The starting design is an 88-residue minibinder that rests two helices against its target, an agenet domain-containing protein from Undibacterium. Every structure and binding effect described here is a computer prediction, not a measurement.

Target sequence: MNFKKSAFRSSLAILALSLSTSAFAELCTVGRATQVLWKGDWYKATITEAAPDKCKITYVGYTADDDEWVGPERLKIKVLWKGDWYPGRVIKKEGTSYLIGYDGYTSDDNEIVPLSRIQVR

Starting binder sequence: NPPPPPQAIAAQYERYLYFLRLARQLRRRAQRLQQELEERAQQGEPLGSPAMRELRRRLASAQDEAEDAEEDADFMLRILQRMIAEAQ

The two are predicted to dock like this:
């Protein structure tokens, strides 16, 4: 009659599995506004499709005839560091992680980070 | 948490300046593009011509990039202000 509630509450380690839910989705969150490097300049775009390592985008102010698939190095990103999102760029994919650089910093500060620390912006 | 060292504060100020200068450069580019649009319009070039549409797209891009750089400068300034407060 009386032991049901206390035994199950000591299993708070099970809640750690919910922490594996990344607050950070794939880079290609469909419907998200971002900016894409095109011919040396950044243009606003909307992500319309996702693939593992590239996003399909539609440029704001252009027709769908100009849609393209872009890799992460062409996306404007931010990188999570100690609770703040810093502007940065993906330099290249490193296995399941990414080599990134921070805008306004030197290459000495480049870092390999998991996807959960990156978002498009 | 130990207070940030003085060289970290100086480095953060340089990051703020980097984005501030970038924003100024982009605003000057936008001004030049807008002047080119106005000059061509005064000379009778149709607003819908391919060249005029491309100039407007480049102008919008420069304005958007400038706004982003200004927001990034504001972010770097907020981090700097936090560092200064923690050092006191």
């Amino acid at each position: 009659m009386n032991f049901k509630k206390s035994a199950f509450r000591s299993s708070l380690a099970i809640l750690a599995l919910s922490l594996s839910t990344s607050a950070f989705a794939e880079l290609c969150t469909v419907g998200r506004a971002t900016q894409v490097l095109w011919k040396g300049d950044w243009y606003k775009a909307t992500i319309t499709e996702a693939a593992p390592d590239k996003c399909k985008i539609t440029y704001v102010g252009y027709t769908a005839d100009d849609d393209e698939w872009v890799g992460p190095e062409r996306l404007k990103i931010k990188v999570l560091w100690k609770g703040d999102w810093y502007p940065g760029r993906v330099i290249k994919k490193e296995g399941t992680s990414y080599l990134i650089g921070y805008d306004g910093y030197t290459s000495d500060d480049n870092e390999i980070v998991p996807l959960s620390r990156i978002q498009v912006r | 948490n130990p207070p940030p060292p003085p060289q970290a504060i100086a480095a953060q100020y340089e990051r703020y300046l980097y984005f501030l200068r970038l924003a100024r450069q982009l605003r000057r580019r936008a001004q030049r593009l807008q002047q080119e649009l106005e000059e061509r319009a005064q000379q009778g070039e149709p607003l819908g011509s391919p060249a005029m549409r491309e100039l407007r797209r480049r102008l919008a891009s420069a304005q958007d990039e400038a706004e982003d750089a200004e927001e990034d400068a504001d972010f770097m300034l907020r981090i700097l202000q936090r560092m200064i407060a923690e050092a006191q």

Helix 2 supplies most of the interface. Toward one end, binder R57, S61, D64 and E65 face target D41, W42, Y43, K44 and Y62. In the middle, binder D68 and D72 form salt bridges with target K76 and R121, respectively. Farther along, binder F75, M76, I79 and R82 cover the target stretch from D84 to P87. From helix 1, binder R15, Y18 and F19 meet the target loop from D103 to Y105, and binder R29 pairs with target D41.

Each step makes one edit to the template, meaning the best design so far.

## Step 1: I79H

Is the design a worse binder after I79H than the template is? Yes, it is predicted to bind far worse. Binder I79, late in helix 2, rests against target D84. With histidine there, no reliable bound arrangement emerges, so there are no new contacts to compare. A rigid ring may fit this spot poorly. The template keeps I79.

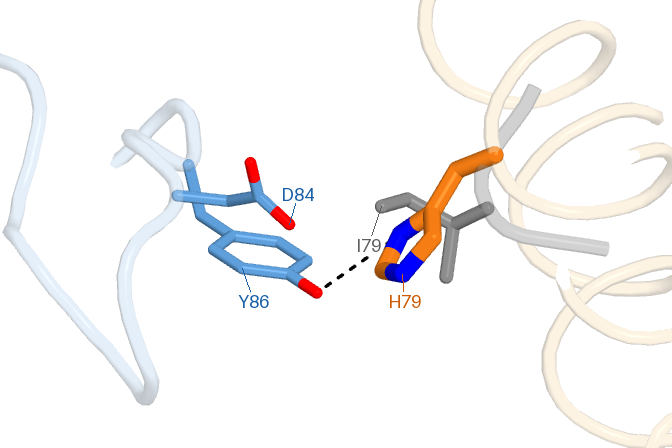
I79H beside target D84 and Y86, with the old side chain in gray, the new one in orange and target residues in blue. Each close-up shows one of several predicted models, with close polar atoms joined by dashes; some don't hold up in repeat predictions, and the text doesn't count them.

## Step 2: R57W

Would the R57W variant bind more weakly than the template, or more strongly? Much more strongly, by prediction. Binder R57 in helix 2 lies against target Y62 alone, whereas tryptophan also reaches target W38, Y43 and Y59. Its broad ring probably suits this aromatic cluster by burying more nonpolar surface than a slender, charged arginine can. Binder F75 loses its contact with target P87, but the gain evidently outweighs that. R57W enters the template.

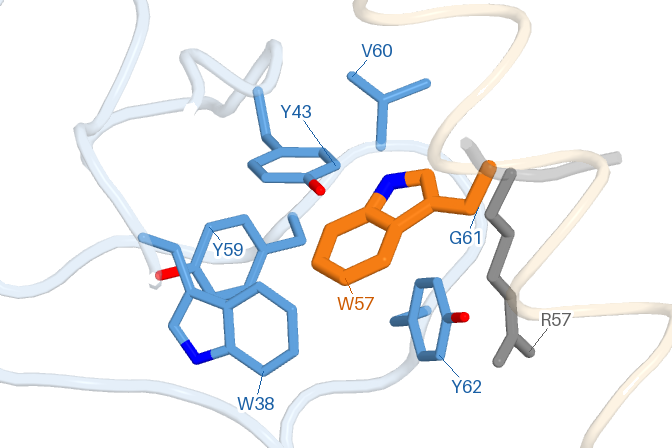
R57W with target W38, Y43, Y59 and Y62.

## Step 3: Y18V

Is it true that Y18V would favor binding relative to the template? No, it is predicted to disfavor binding severely. Binder Y18 in helix 1 lies on target G104, and the valine variant has no dependable placement on the target. Glycine leaves the backbone open to a flat ring, and valine is probably too short to cover it. Y18 stays.

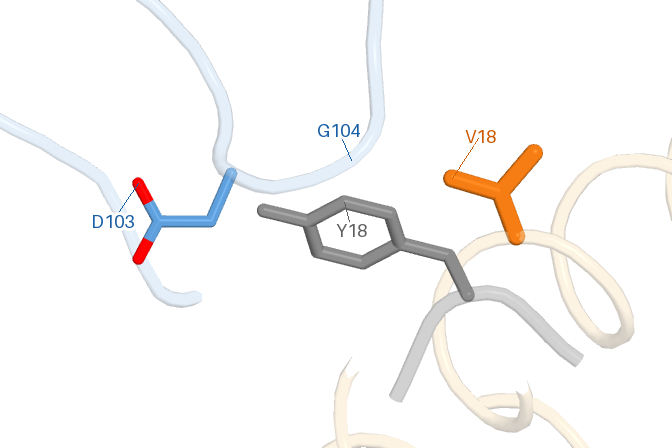
Y18V with target D103 and G104.

## Step 4: D72I

Does the D72I variant gain or lose affinity compared with the template? It loses a great deal of predicted affinity. Binder D72 in helix 2 touches target P87 and forms a salt bridge with target R121. Isoleucine cannot pair with that charge, and its branched bulk may also get in the way, though the complex is too uncertain to show this. The edit is dropped.

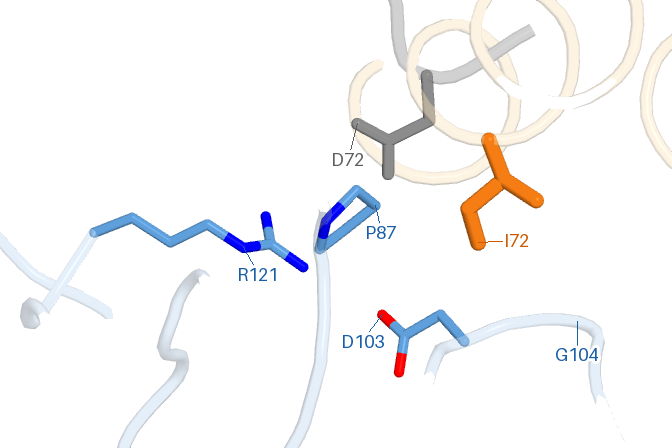
D72I with target P87, D103, G104 and R121.

## Step 5: E65Q

For someone deciding whether to order it, does the E65Q variant bind better or worse than the template? Better; predicted binding improves. Binder E65 in helix 2 rests on target W42 but holds a negative charge close to target D41. Glutamine keeps the W42 contact, settles against D41 and hydrogen bonds to it. Removing the repulsion while preserving the shape is the likely benefit. Binder F75 also regains target P87. E65Q joins R57W in the template.

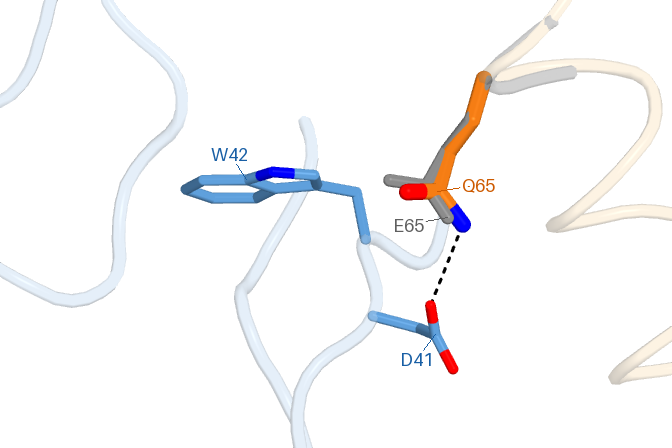
E65Q with target D41 and W42.

## Step 6: I79F

Does I79F make the binder stickier to the target? No, it is modelled as far less sticky. Where binder I79 touches target D84, phenylalanine leans on target Y86 instead, and binder F75 comes off target P87. Together with the histidine result, this suggests that a ring is hard to accommodate here, even when it finds an aromatic partner. I79 stays.

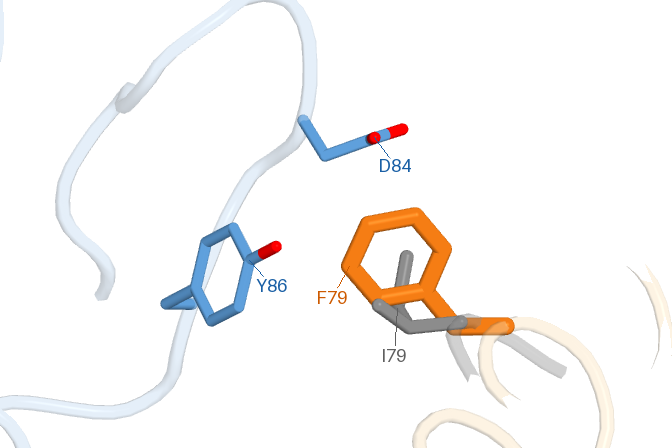
I79F with target D84 and Y86.

## Step 7: F75K

Does the design bind worse after F75K than the template does? Yes, it is predicted to bind worse. Binder F75 in helix 2 spreads over target D84, W85, Y86 and P87, while lysine offers only a hydrogen bond to the W85 backbone. Binder I79 picks up target Y86, but binder M76 loses target P87. The polar link seems a poor substitute for the ring's broad coverage, and the template keeps F75.

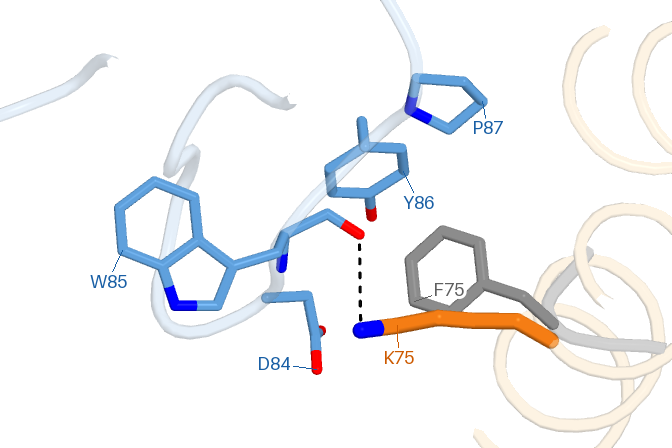
F75K with target D84, W85, Y86 and P87.

## Step 8: I79K

Would the I79K variant bind more weakly or more strongly than the template? Probably neither; the predictions are roughly equal. Lysine replaces isoleucine's packing against target D84 with a salt bridge, and it both touches and hydrogen bonds to target Y86. Meanwhile, binder R82 loses its own bridge to D84, and binder F75 and M76 leave target P87. The flexible chain appears to fit, with gains and losses cancelling. The edit is not kept.

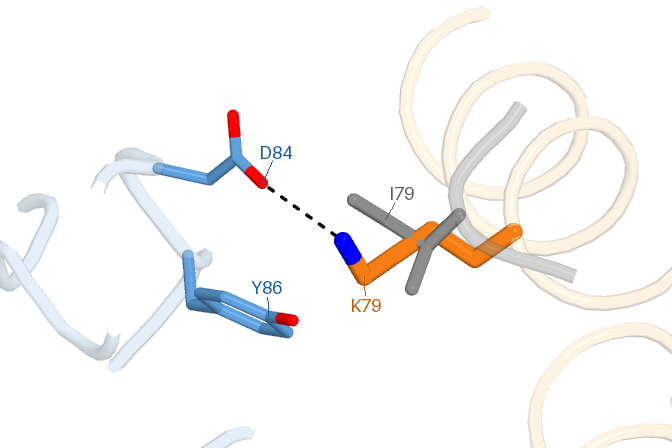
I79K with target D84 and Y86.

## Step 9: R82V

Is it true that R82V would favor binding over the template? No, computed binding is essentially unaffected. Binder R82, near the end of helix 2, forms a salt bridge with target D84, whereas valine makes no lasting contact. A bridge at the edge of an interface may be worth little, since water can satisfy both charges nearly as well. The template is unchanged.

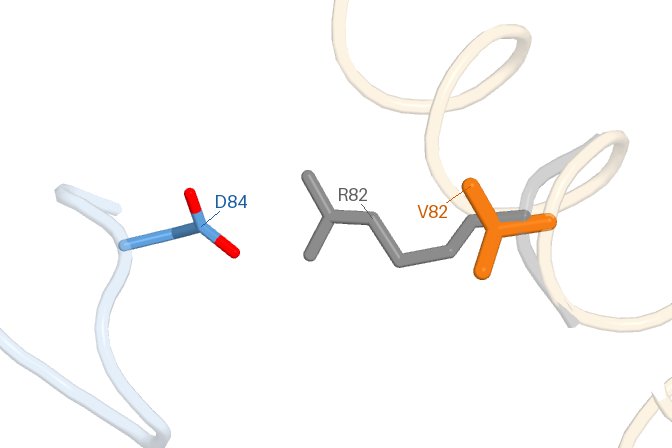
R82V with target D84.

## Step 10: D72A

Compared with the template, does D72A gain affinity or lose it? It is predicted to lose affinity. Alanine gives up the aspartate's contacts with target P87 and R121. Binder F19 also shifts from target P87 to G104, and binder Q65 stops packing against target D41. Since a small replacement suffers as well as a bulky one, the charge pair itself probably matters. D72 stays.

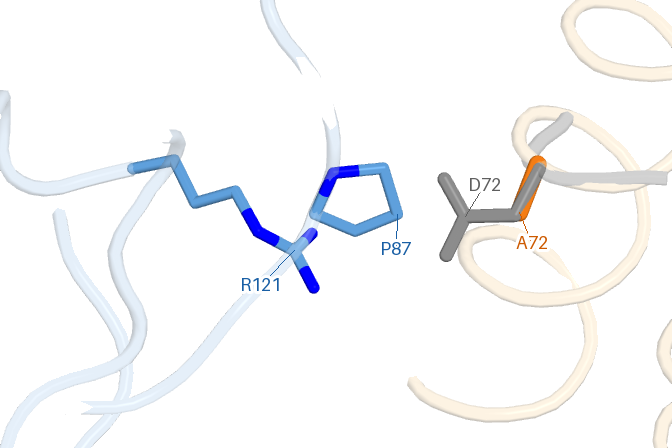
D72A with target P87 and R121.

## Step 11: E54M

As a candidate to order, does the E54M variant bind better or worse than the template? Neither; it is predicted to be about the same. Binder E54 in helix 2 only grazes target Y62, and methionine only brushes target W38 and Y62. The position seems too peripheral for the loss of charge to count. The template keeps E54.

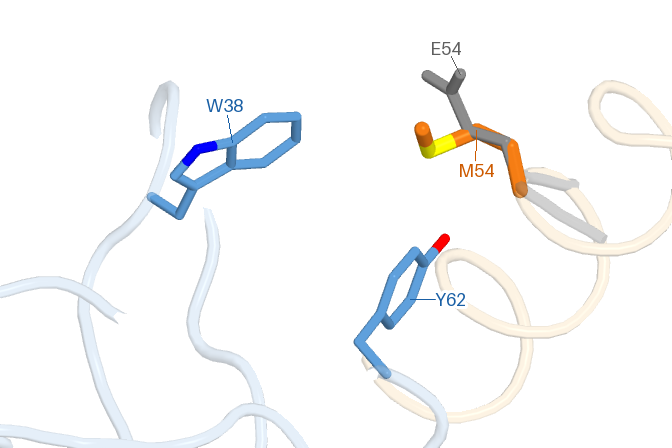
E54M with target W38 and Y62.

## Step 12: R15A

Does R15A make the binder stickier? Yes, it is predicted to be stickier. Binder R15 in helix 1 rests against target Y105, and alanine keeps that contact, while binder M76 now reaches Y105 too. Trimming the long, charged side chain may let the tyrosine nestle between the helices. R15A is carried forward with R57W and E65Q.

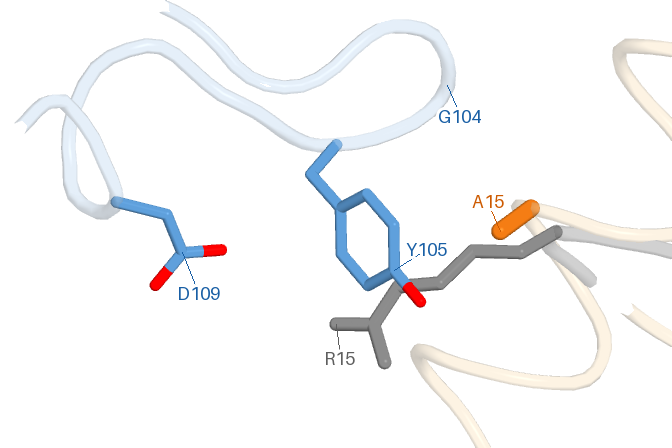
R15A with target G104, Y105 and D109.

## Step 13: Q65F

Is the design a worse binder than the template after Q65F? Yes, its computed binding is worse. Phenylalanine still lies on target W42, but loses glutamine's hydrogen bond and packing with target D41. Binder A15 gains a contact with target G104, which does not make up the difference. A nonpolar ring is probably a poorer neighbor for the aspartate than an amide is. Q65 stays.

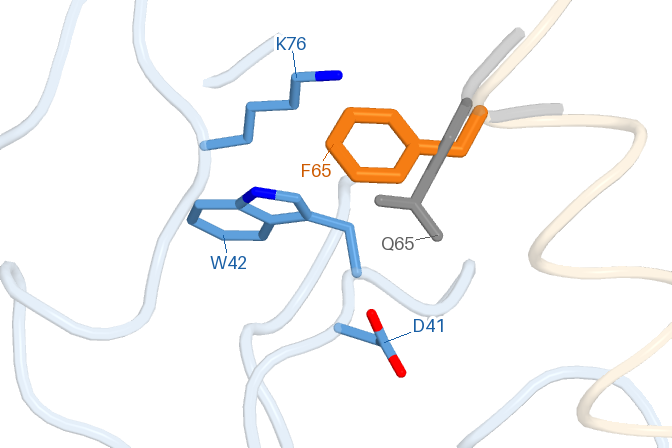
Q65F with target D41, W42 and K76.

## Step 14: Q65K

Would Q65K leave binding weaker than the template's, or stronger? Much weaker, according to the prediction. Lysine forms a salt bridge with target D41 but gives up glutamine's packing on D41 and W42. Binder R29 loses its own bridge to D41, and binder W57 parts from target W38 and Y59. The new charge pair apparently just displaces an existing one while unsettling the aromatic cluster. The edit is dropped.

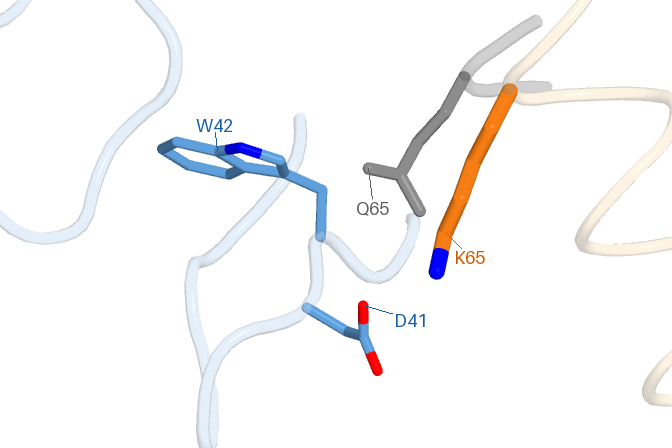
Q65K with target D41 and W42.

## Step 15: R53Q

Is it true that, relative to the template, R53Q would favor binding? No, binding is expected to stay about the same. Binder R53 in helix 2 hydrogen bonds to the backbone of target G61 and lies against target Y62. Glutamine does both, so the charge seems unnecessary. A new contact between binder R58 and target Y43 brings no clear benefit. The template keeps R53.

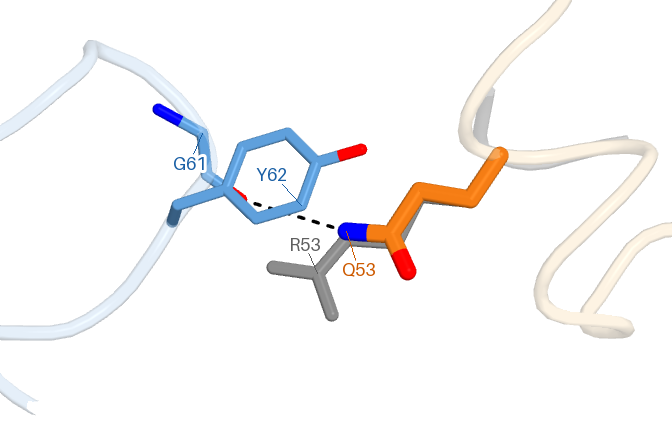
R53Q with target G61 and Y62.

## Step 16: E54L

Does the E54L variant gain or lose affinity against the template? Neither; predicted affinity is conserved. Where glutamate skims target Y62, leucine sits against target W38, but binder Q65 loses its hydrogen bond to target D41. These effects may offset each other, or both may be small. The edit is not kept.

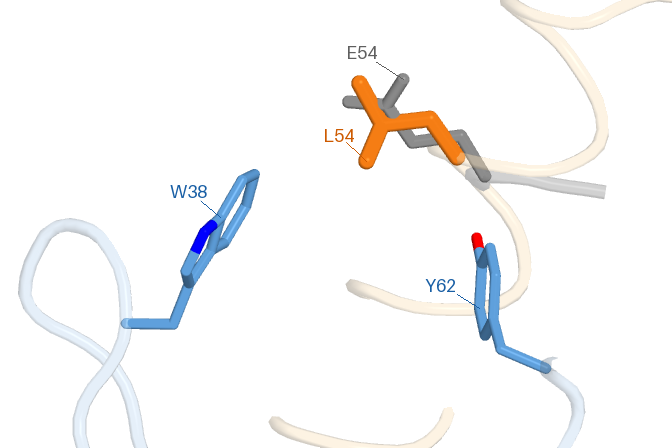
E54L with target W38 and Y62.

## Step 17: E54M with A15 in place

If E54M were ordered now that the template carries R15A, would it bind better or worse? Neither; the prediction is again about the same. Methionine exchanges glutamate's faint contact with target Y62 for faint contacts with target W38 and Y62, probably burying too little surface to matter. E54 stays.

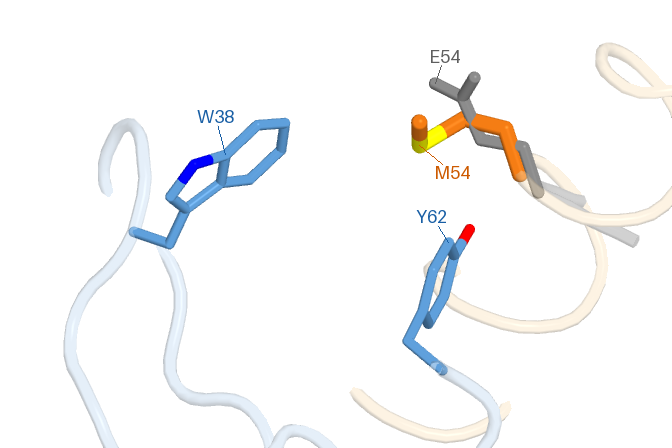
E54M shown beside target W38 and Y62.

## Step 18: F19I

Is the binder stickier with F19I? No, it is predicted to be far less sticky. Binder F19 in helix 1 spans target P87 and D103, while isoleucine reaches only D103. Binder D72 ends up near the like charge of target D103, binder M76 loses target Y105, and binder Q65 loses its hydrogen bond to target D41. New contacts from binder A15 to target G104 and binder F75 to target W85 do not compensate. The ring probably helps seat both helices, and F19 stays.

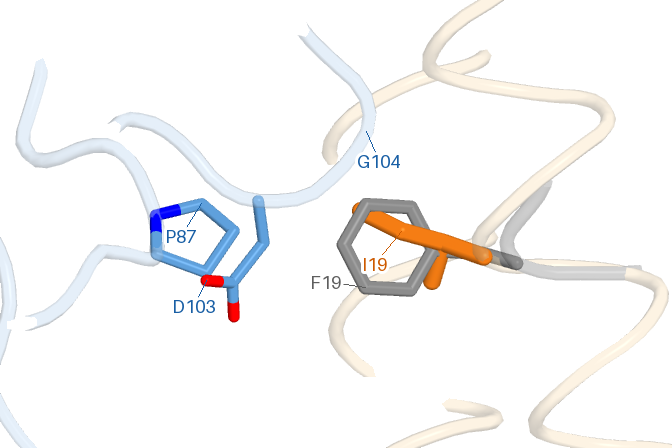
F19I with target P87, D103 and G104.

## Step 19: R53M

Is the design a worse binder after R53M than the template is? No, it is predicted to bind about the same. Methionine loses arginine's hydrogen bond to the backbone of target G61 and keeps only a light touch on target Y62. Those contacts therefore seem to contribute little. The template is unchanged.

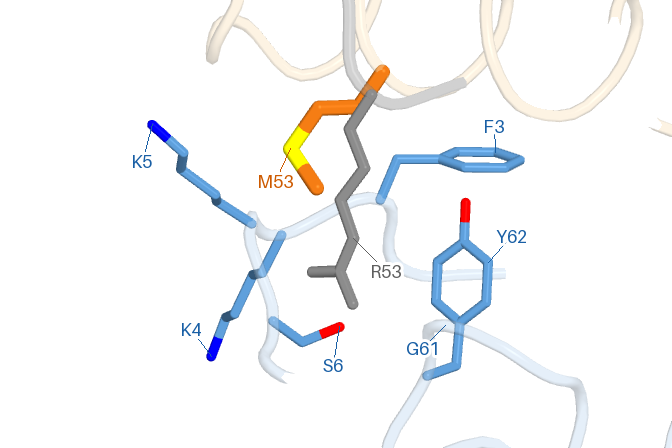
R53M with target G61, Y62 and the stretch from F3 to S6.

## The resulting design

The best design carries R15A, R57W and E65Q. It is predicted to bind far better than the start, with a confidently modelled interface.

Final binder sequence: NPPPPPQAIAAQYEAYLYFLRLARQLRRRAQRLQQELEERAQQGEPLGSPAMRELRWRLASAQDQAEDAEEDADFMLRILQRMIAEAQ

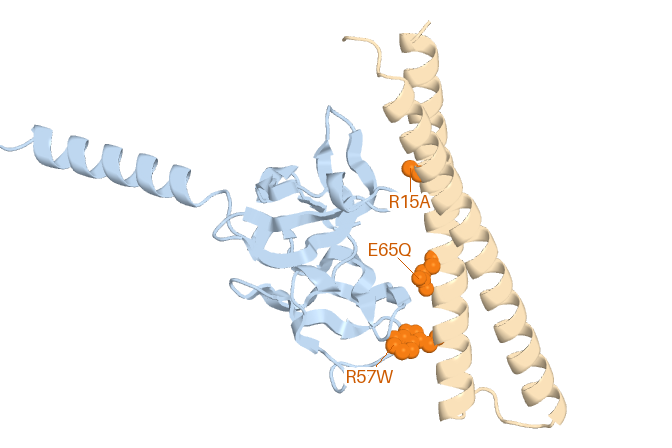
The whole final complex, with the target in pale blue, the binder in pale orange and the side chains that differ from the start as orange spheres.

## What does this target want from a binder?

The predictions favor aromatic side chains at particular binder positions: tryptophan at 57 against target W38, Y43, Y59 and Y62, phenylalanine at 75 over target D84 to P87, tyrosine at 18 on target G104, and phenylalanine at 19 across target P87 and D103. They also favor a neutral amide at 65 beside target D41, aspartate at 72 opposite target R121, and a small alanine at 15 against target Y105. Binder positions 53, 54 and 82 tolerate the replacements tried, without predicted gain.

The predictions argue against swapping the rings at binder 18, 19 and 75 for the nonaromatic side chains tried, and against putting a ring at 79, where isoleucine and lysine fare about equally. They also disfavor removing the acid at 72, or placing either charge or a nonpolar ring at 65. A new salt bridge brings no predicted benefit here when it takes a target partner away from another binder residue.